Nanobody design against ribosome maturation factor RimM

The target is RimM from Betaproteobacteria: MSAENNSTTQLVPMGKVGRPYGLTGAVHLYPYSQDAQTLLKSKTLLIGAVTFDVTRSRRHGDSIVAQLVGVDSPEAAAKLTNKEVLVDRALFAALPDGEYYWLDLIGLTCTNGDRVFGEISEIFESGAHPILRVKQASGVDELIPFVDAIVRSVSLAERRVDVDWEGLE

The starting nanobody, numbered sequentially along its chain: EVKLVESGGGLVQPGGSLRLSCAASGSISRMLIMGWYRQTPGKQRDLVADIFSNGHPLYGDSVKGRFTISRDNTKNTVYLQMNSLKPEDTAVYYCYGMYRSGEDYWGQGTQVTVSS

A model of the two together, with the target as the first chain:
């Protein structure tokens, strides 16, 4: 059994614990984000400063129903109600090449070769596409579609997104 | 305010062709994205085709090879050439545009009906 490092700044709030589900100590989890898949796939949750291993989880309407090791009764489950659920960023599922969590793109520098636009502050959808909002030194944001036709490379290691983009206006 | 006005919709037999036009009241040379979406009652709008400011088009899987998007910046117009039409292509087709400022606009839609 390895000890967890409680000083990590990589914990990501993912939702809240709802009421108990059933008679065996399962709980409802309500995701904060529209991407409940990360929470559903998580095998370890931090709730109320305590780490819980997940033995089983599945979608249930607008929530996830999860069974947690050591939470074996409705009374035990009820003690977790309304507490925030956090997941260690290091435990997020790996994505296929060319796919990225949006939170990993925030703060990266966006460039076109030697031209620096600035840092990505936000990602939002417009039409069918993710759009990067890039804060420039001028104070005027640059909006850049995050699509294969425009994005040449993403380097999390170099903290850089290189794009084929003119940047005028 | 920019207005997008679609035209060219109508009734056509399966296997036929239509050309949709979207005229913009402002310059389209400044748009990040222009494109076409379609919607059947009770469903979300689906991407049909986009064309980005760098000229690259993108097509939905169900229309690839049958539809072609193009733009004419001198006429401030985006076109959708629709060939080999199927009954499944029946929908209201909306023109979409997004300026570099982040403002986006939708047209009022034009009905395309593919029926024998």
């Amino acid at each position: 059994m390895s000890a967890e490092n409680n000083s990590t700044t990589q914990l990501v709030p993912m939702g809240k614990v709802g009421r108990p589900y059933g008679l065996t100590g399962a709980v409802h989890l309500y995701p904060y984000s529209q991407d409940a898949q990360t929470l559903l796939k998580s095998k370890t949750l931090l709730i109320g400063a305590v780490t819980f291993d997940v033995t089983r989880s599945r979608r249930h309407g607008d929530s996830i129903v999860a069974q947690l090791v050591g939470v074996d009764s409705p009374e035990a489950a009820a003690k977790l109600t309304n507490k925030e659920v956090l997941v260690d960023r290091a435990l997020f599922a790996a994505l296929p090449d060319g796919e990225y969590y949006w939170l990993d793109l925030i703060g990266l520098t966006c460039t076109n070769g030697d031209r620096v636009f600035g840092e990505i502050s936000e990602i939002f959808e417009s039409g069918a596409h993710p759009i990067l909002r890039v804060k420039q030194a001028s104070g005027v944001d640059e909006l850049i579609p995050f699509v294969d036709a425009i994005v040449r490379s993403v380097s999390l290691a170099e903290r850089r997104v290189d794009v084929d983009w003119e940047g005028l206006e | 305010e920019v207005k997008l006005v679609e035209s060219g919709g109508g009734l056509v037999q399966p296997g036929g062709s239509l050309r949709l036009s979207c005229a913009a009241s402002g310059s389209i040379s400044r748009m990040l994205i222009m494109g076409w979406y379609r919607q059947t009652p009770g469903k979300q709008r689906d991407l049909v085709a986009d064309i980005f400011s760098n000229g690259h088009p993108l097509y939905g899987d169900s229309v690839k090879g049958r539809f072609t998007i193009s733009r004419d910046n001198t006429k401030n117009t985006v076109y959708l050439q629709m060939n080999s039409l199927k009954p499944e292509d029946t929908a209201v087709y909306y023109c979409y545009g997004m300026y570099r400022s982040g403002e986006d606009y939708w047209g009022q839609g034009t009905q395309v009906t593919v029926s024998s």

Every structure and outcome here is computed, with candidates judged by a predicted interface score and never by experiment.

1. The first candidate combines L32->I in CDR1 with D50->I and F52->S in CDR2, and scores far below the starting design, which remains the incumbent. In that design, L32 lies against target L143, P145 and W165, D50 hydrogen-bonds to target H129, and F52 touches both H129 and V147. The candidate has no reliable placement. Losing an aromatic ring and a polar partner around the same histidine could explain this, but the edits cannot be separated.

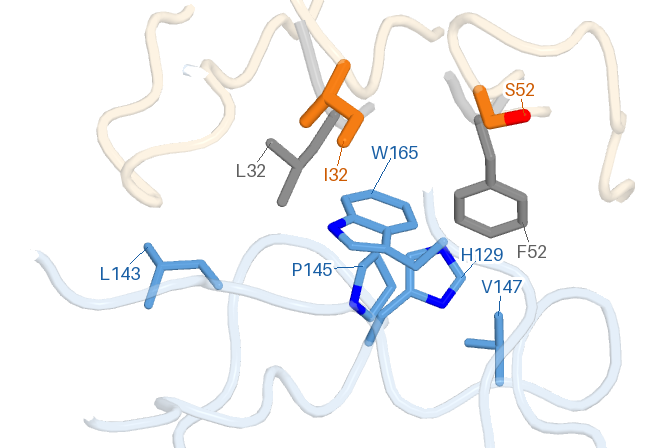
F52->S and L32->I overlaid on the earlier pose near target H129, L143, P145, V147 and W165, with old side chains gray, new ones orange and target residues blue. Here and below, any dashes link polar atoms that lie close in one sampled model; the text counts only contacts that most of the models share.

2. S53->L in CDR2 and R100->H in CDR3 are together predicted to improve binding, and both are carried forward. The serine only grazes target W165, whereas leucine rests on W165 and L168, plausibly covering more nonpolar surface. Histidine keeps the arginine's contact with target L168, while binder M98 loses target F124. The leucine offers the more visible explanation, though neither edit is tested alone.

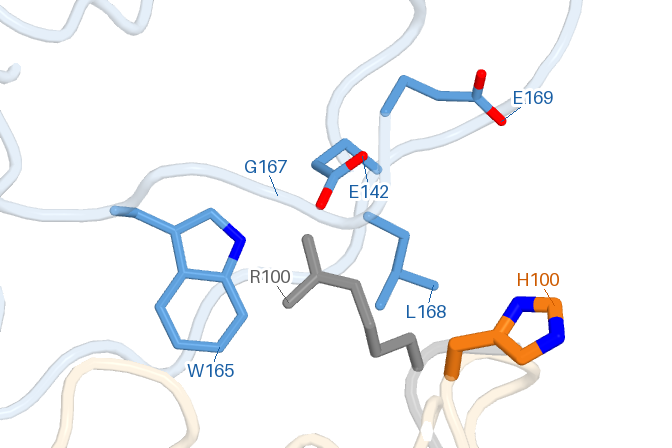
R100->H beside target W165, G167, L168 and E169.

3. With L32->Y and N54->W, the candidate is far inferior by the score and is dropped. The incumbent's L32 sits on target L143 and W165, and its N54, in CDR2, hydrogen-bonds to the backbone of target A149 and D164. No dependable pose emerges. Both replacements are bulky, and tryptophan cannot reproduce an amide's hydrogen bonding, so crowding or lost polar contacts may be responsible.

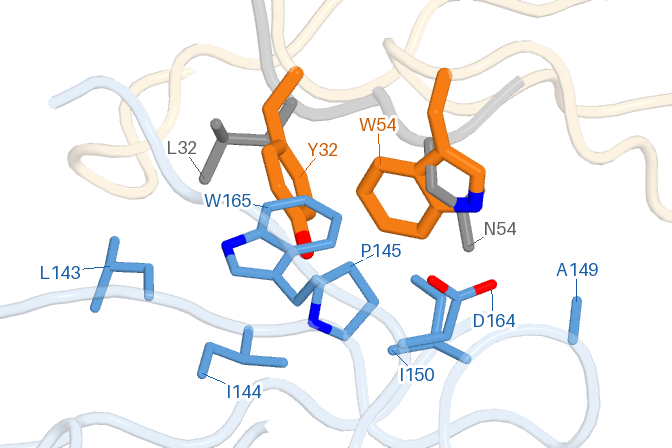
L32->Y and N54->W superimposed on the earlier pose, near target L143, A149, D164 and W165.

4. The CDR2 pair F52->Q and P57->M is predicted to destabilize the complex severely, so the incumbent stays. F52 by now touches five target residues, H129, P145, V147, A149 and I150, while P57 has no persistent partner. The candidate cannot be placed with confidence. A flexible, polar glutamine seems a poor substitute for a ring on this largely hydrophobic patch, although removing the proline could also alter the loop.

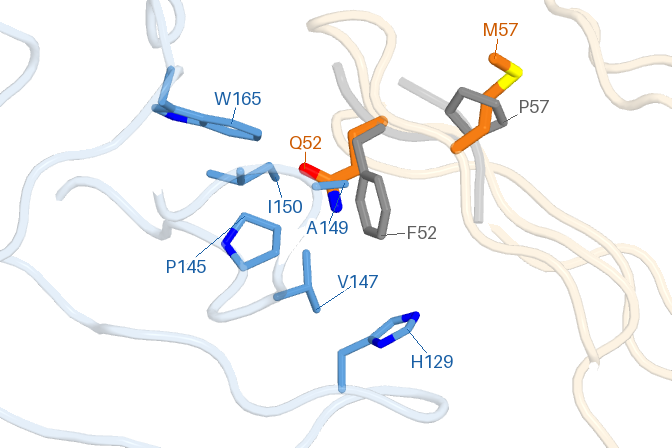
F52->Q and P57->M set onto the earlier pose, with target H129, P145, V147, A149 and I150.

5. Next come L32->S, D50->Q and F52->Y, which score far below the incumbent and are discarded. Again the binding mode is uncertain. Serine removes most of the nonpolar side chain that meets target L143 and W165, glutamine lengthens and neutralizes the partner of target H129, and tyrosine adds a hydroxyl to the ring lying on target P145 and its neighbors. Any of these could contribute.

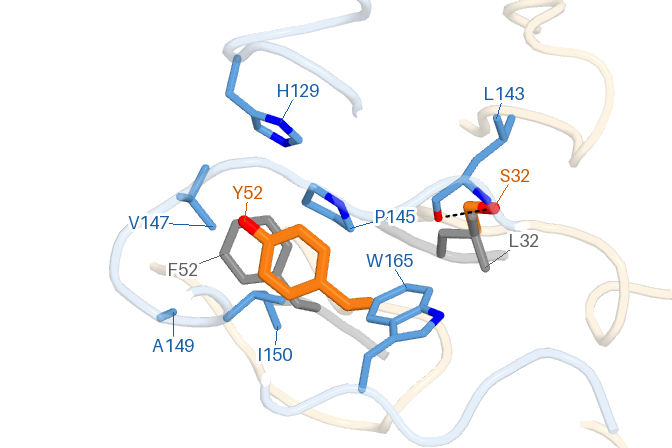
F52->Y and L32->S among target H129, L143, P145, V147 and W165.

6. L32->V with M98->L in CDR3 is superior by the score and becomes the incumbent. Valine retains target L143 and W165 and adds P145, while leucine keeps the methionine's contacts with target S126 and I131. Binder L53 also reaches target G167, binder N54 meets target W165, and binder Y96 moves its backbone hydrogen bond from target G127 to S126. The more compact hydrophobic side chains may let the surfaces settle closer, but the credit belongs to the pair.

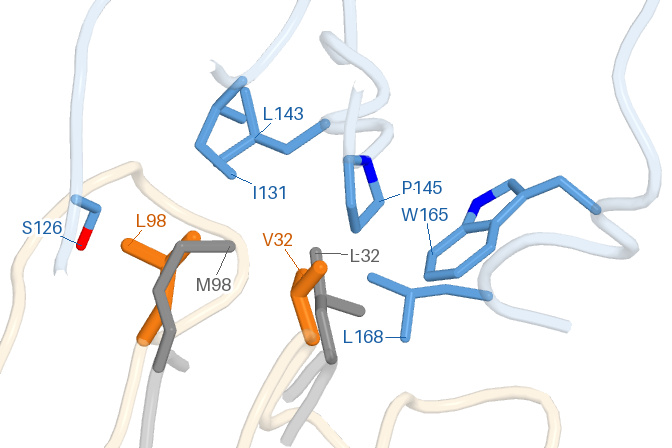
L32->V and M98->L with target S126, I131, L143, P145 and W165.

7. L58->Y in CDR2 and Y96->F in CDR3 leave the score essentially unchanged and are not adopted. Tyrosine 58 makes fuller contact with target H129 than the leucine does. Phenylalanine 96 still rests on target S126 and G127 but gives up both hydrogen bonds to S126. Either the ring matters more than its hydroxyl here, or the gain at 58 offsets the loss.

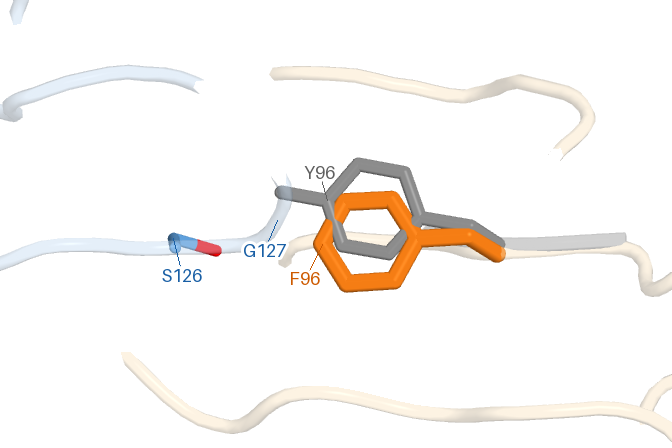
Y96->F next to target S126 and G127.

8. Two tyrosines, L53->Y and H100->Y, score level with the incumbent, which is retained. Y53 keeps target W165 and L168 but loses G167, and Y100 touches L168 just as the histidine does. Elsewhere, binder R30 leaves target L168, binder F52 leaves target H129, and binder N54 loses its hydrogen bond to the target D164 backbone. The larger rings appear to be accommodated without finding new partners.

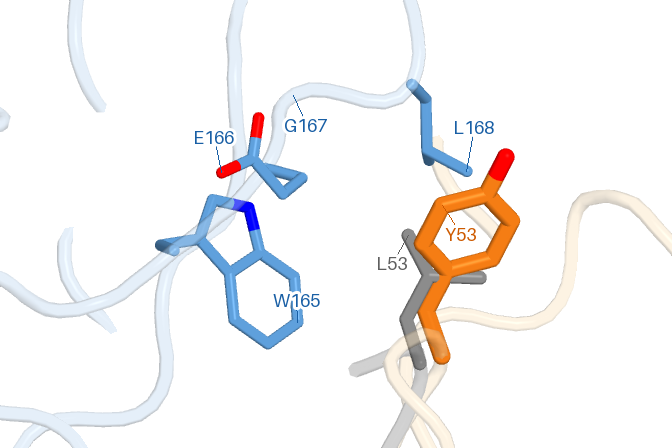
L53->Y alongside target W165, G167 and L168.

9. In CDR3, Y96->R and D104->L are predicted to impair binding, and neither is kept. Arginine still hydrogen-bonds to target S126 but loses the tyrosine's backbone bond and its packing on S126 and G127. Leucine 104 only brushes S126, where aspartate makes a hydrogen bond. Binder Y37, L53 and L98 each shed a contact, although L58 gains target H129. A loosened hold around target S126 is the likely cause.

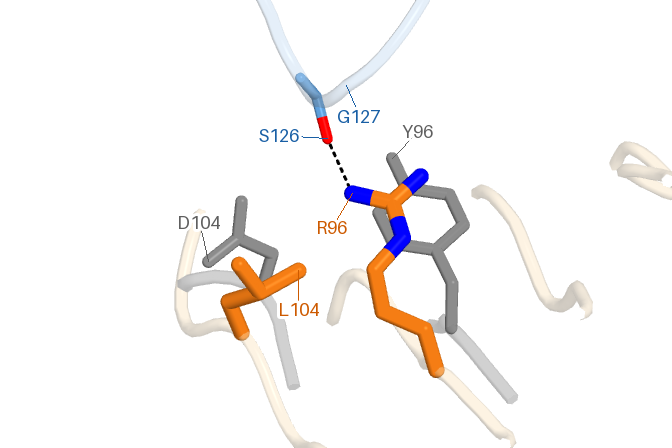
Y96->R and D104->L near target S126 and G127.

10. I28->T in CDR1, with H56->F and P57->I in CDR2, is predicted to stabilize the complex, and all three edits enter the incumbent. Histidine 56 scarcely reaches target A149, but phenylalanine lies against target P145, I150 and W165, a hydrophobic cluster well suited to its ring. The pose shifts: binder R30 exchanges target L168 for a salt bridge with E169, binder V32 moves from target P145 and W165 to L168, and binder F52 gains target I131. Positions 28 and 57 make no lasting contact before or after. F56 is thus the obvious suspect, though replacing the proline may help reposition the loop.

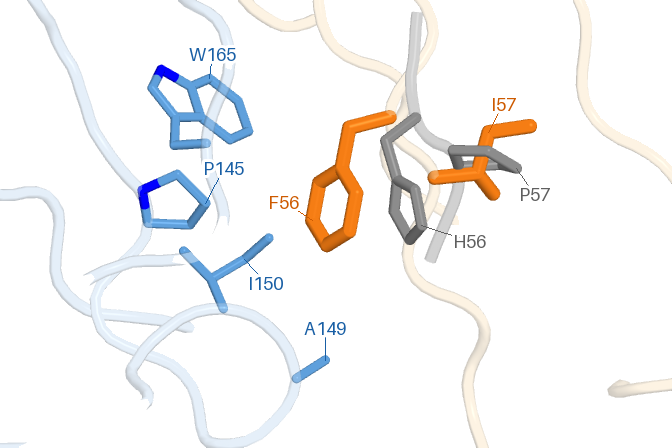
H56->F and P57->I, with the old binder laid onto the new pose, beside target P145, A149, I150 and W165.

11. The candidate with I33->L in CDR1 and H100->S ties with the incumbent and is set aside. Leucine gives up the isoleucine's contact with target I131 and only skims S126 and H129. In the shifted pose, H100 touches target D141 and L143 and hydrogen-bonds to the D141 backbone. Serine loses all of this but keeps the bond from its own backbone to target R133, suggesting that the histidine side chain is dispensable.

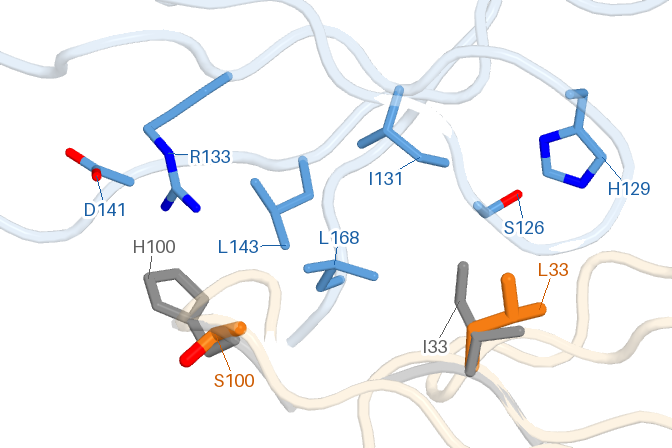
H100->S and I33->L with target I131, R133, D141 and L143.

12. D50->H and L53->V make no appreciable difference to the score, so the incumbent stands. Aspartate 50 now simply touches target H129, whereas histidine hydrogen-bonds to it and also reaches S126. Valine 53 settles on target L168, which the leucine only grazes. Binder Y37 and Y96 gain hydrogen bonds to the target S126 backbone, but Y96 loses its previous two. Contacts seem to be redistributed with little net benefit.

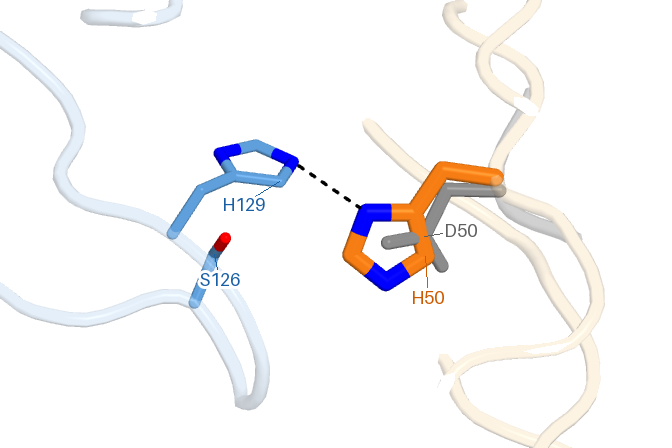
D50->H facing target S126 and H129.

13. D50->T, F52->D and L98->Y are predicted to impair binding drastically and are rejected. In the incumbent, D50 meets target H129, F52 rests on target I131, P145 and W165, and L98 touches target F124. The candidate finds no convincing pose. Putting a carboxylate into the phenylalanine's nonpolar site is probably costly, although the shorter branched residue at 50 or the bulkier one at 98 may share the blame.

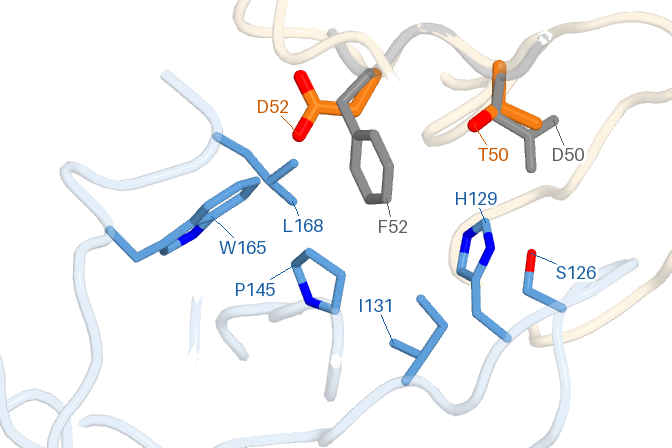
F52->D and D50->T mapped onto the earlier pose, near target H129, I131, P145 and W165.

14. L53->I with Y96->Q scores far below the incumbent and goes no further. Isoleucine picks up target L168. Glutamine preserves a hydrogen bond to target S126 but loses the tyrosine's packing there and its bond to the G127 backbone. Binder V32, L47 and N54 also lose contacts, while L98 and W106 each gain one. Since position 53 accepts valine in candidate 12, the missing ring at 96 is the likelier cause, consistent with the earlier arginine and phenylalanine results.

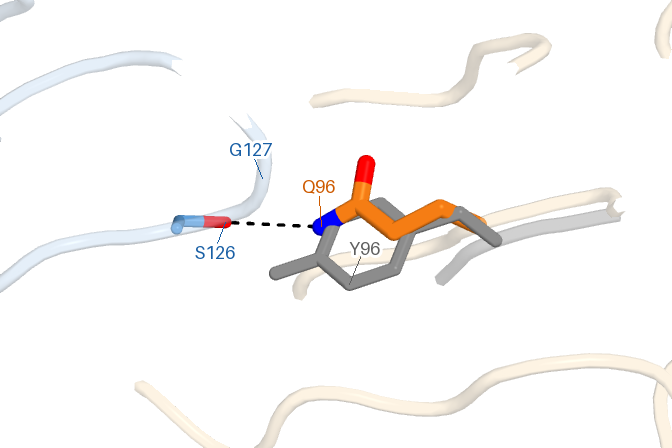
Y96->Q at target S126 and G127.

15. Combining F52->Y, L58->I and H100->S gives about the same score as the incumbent, which is kept. Tyrosine holds target P145 and W165 but not I131, isoleucine holds target H129 but not V147, and serine again retains only its backbone bond to target R133. Tyrosine at 52 is therefore tolerated in this pose, so the result for candidate 5 may reflect its other edits or the earlier binding mode.

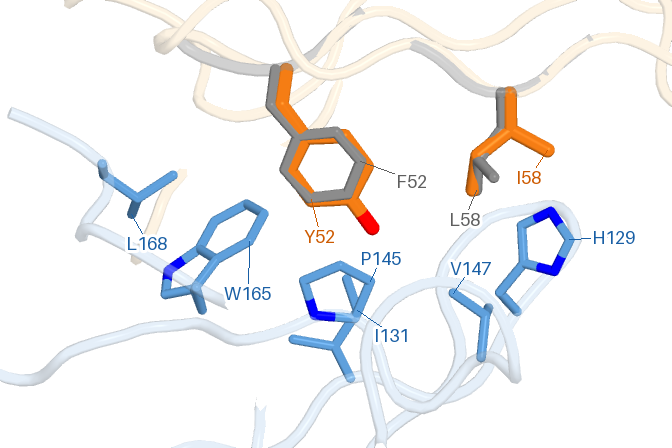
F52->Y and L58->I with target H129, I131, P145, V147 and W165.

16. D50->N and F52->Y are neutral by the score and are not carried forward. Asparagine makes only glancing contact with target A128 and H129. Tyrosine loses target I131 but stays on P145 and W165, and now both touches and hydrogen-bonds to H129. Binder L58 loses target V147, and binder Y96 its bond to target S126. The ring appears to preserve the essential packing, and the charge at 50 seems unnecessary.

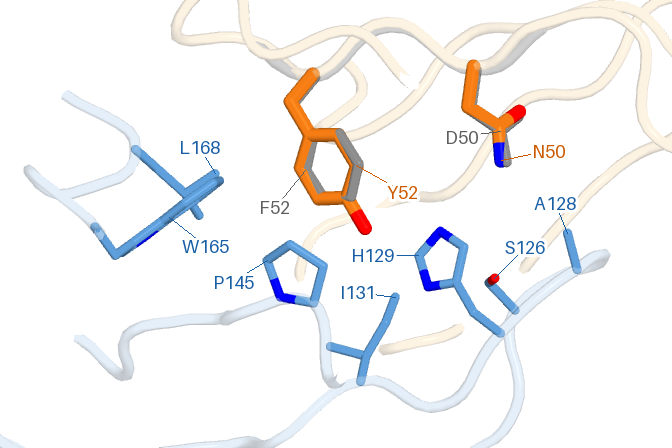
F52->Y and D50->N around target A128, H129, P145 and W165.

The best design overall is candidate 10, which scores far above the start and has a confidently predicted interface. It carries I28->T, L32->V, S53->L, H56->F, P57->I, M98->L and R100->H.

Its sequence: EVKLVESGGGLVQPGGSLRLSCAASGSTSRMVIMGWYRQTPGKQRDLVADIFLNGFILYGDSVKGRFTISRDNTKNTVYLQMNSLKPEDTAVYYCYGLYHSGEDYWGQGTQVTVSS

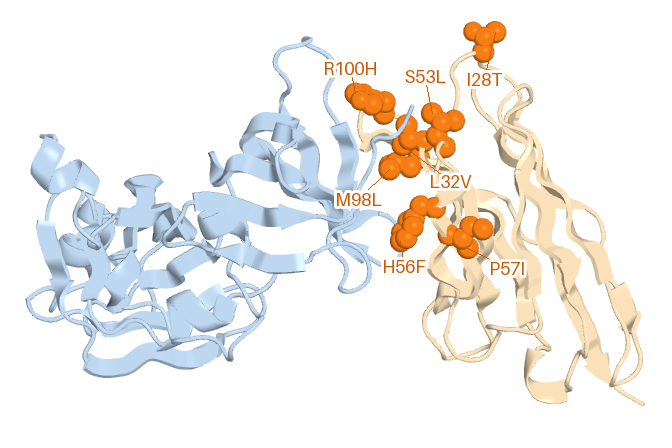
The final complex, with the target pale blue, the binder pale orange and side chains that differ from the start as orange spheres.

On this target, the predictions favor aromatic packing in two places. Binder F52 and F56 together cover target I131, P145, I150 and W165, with tyrosine also acceptable at 52. At the target's S126 to A128 turn, binder Y96 and framework Y37 combine ring contact with hydrogen bonds, and the ring at 96 appears to matter more than its hydroxyl.

Around these, the predictions favor modest aliphatic side chains, with binder V32 on target L168 and binder L98 on target F124. Binder N54 hydrogen-bonds to the target G167 backbone and binder R30 pairs with target E169, though neither contribution is isolated. Binder position 50 tolerates aspartate, asparagine or histidine beside target H129, and positions 53, 58 and 100 accept several side chains.

The changes to avoid are those that swap the ring at 52 or 96 for a nonaromatic polar or charged residue. Serine or tyrosine at 32, tryptophan at 54 and tyrosine at 98 also warrant caution. All of these were tested alongside other edits, so their individual predicted costs remain inferences.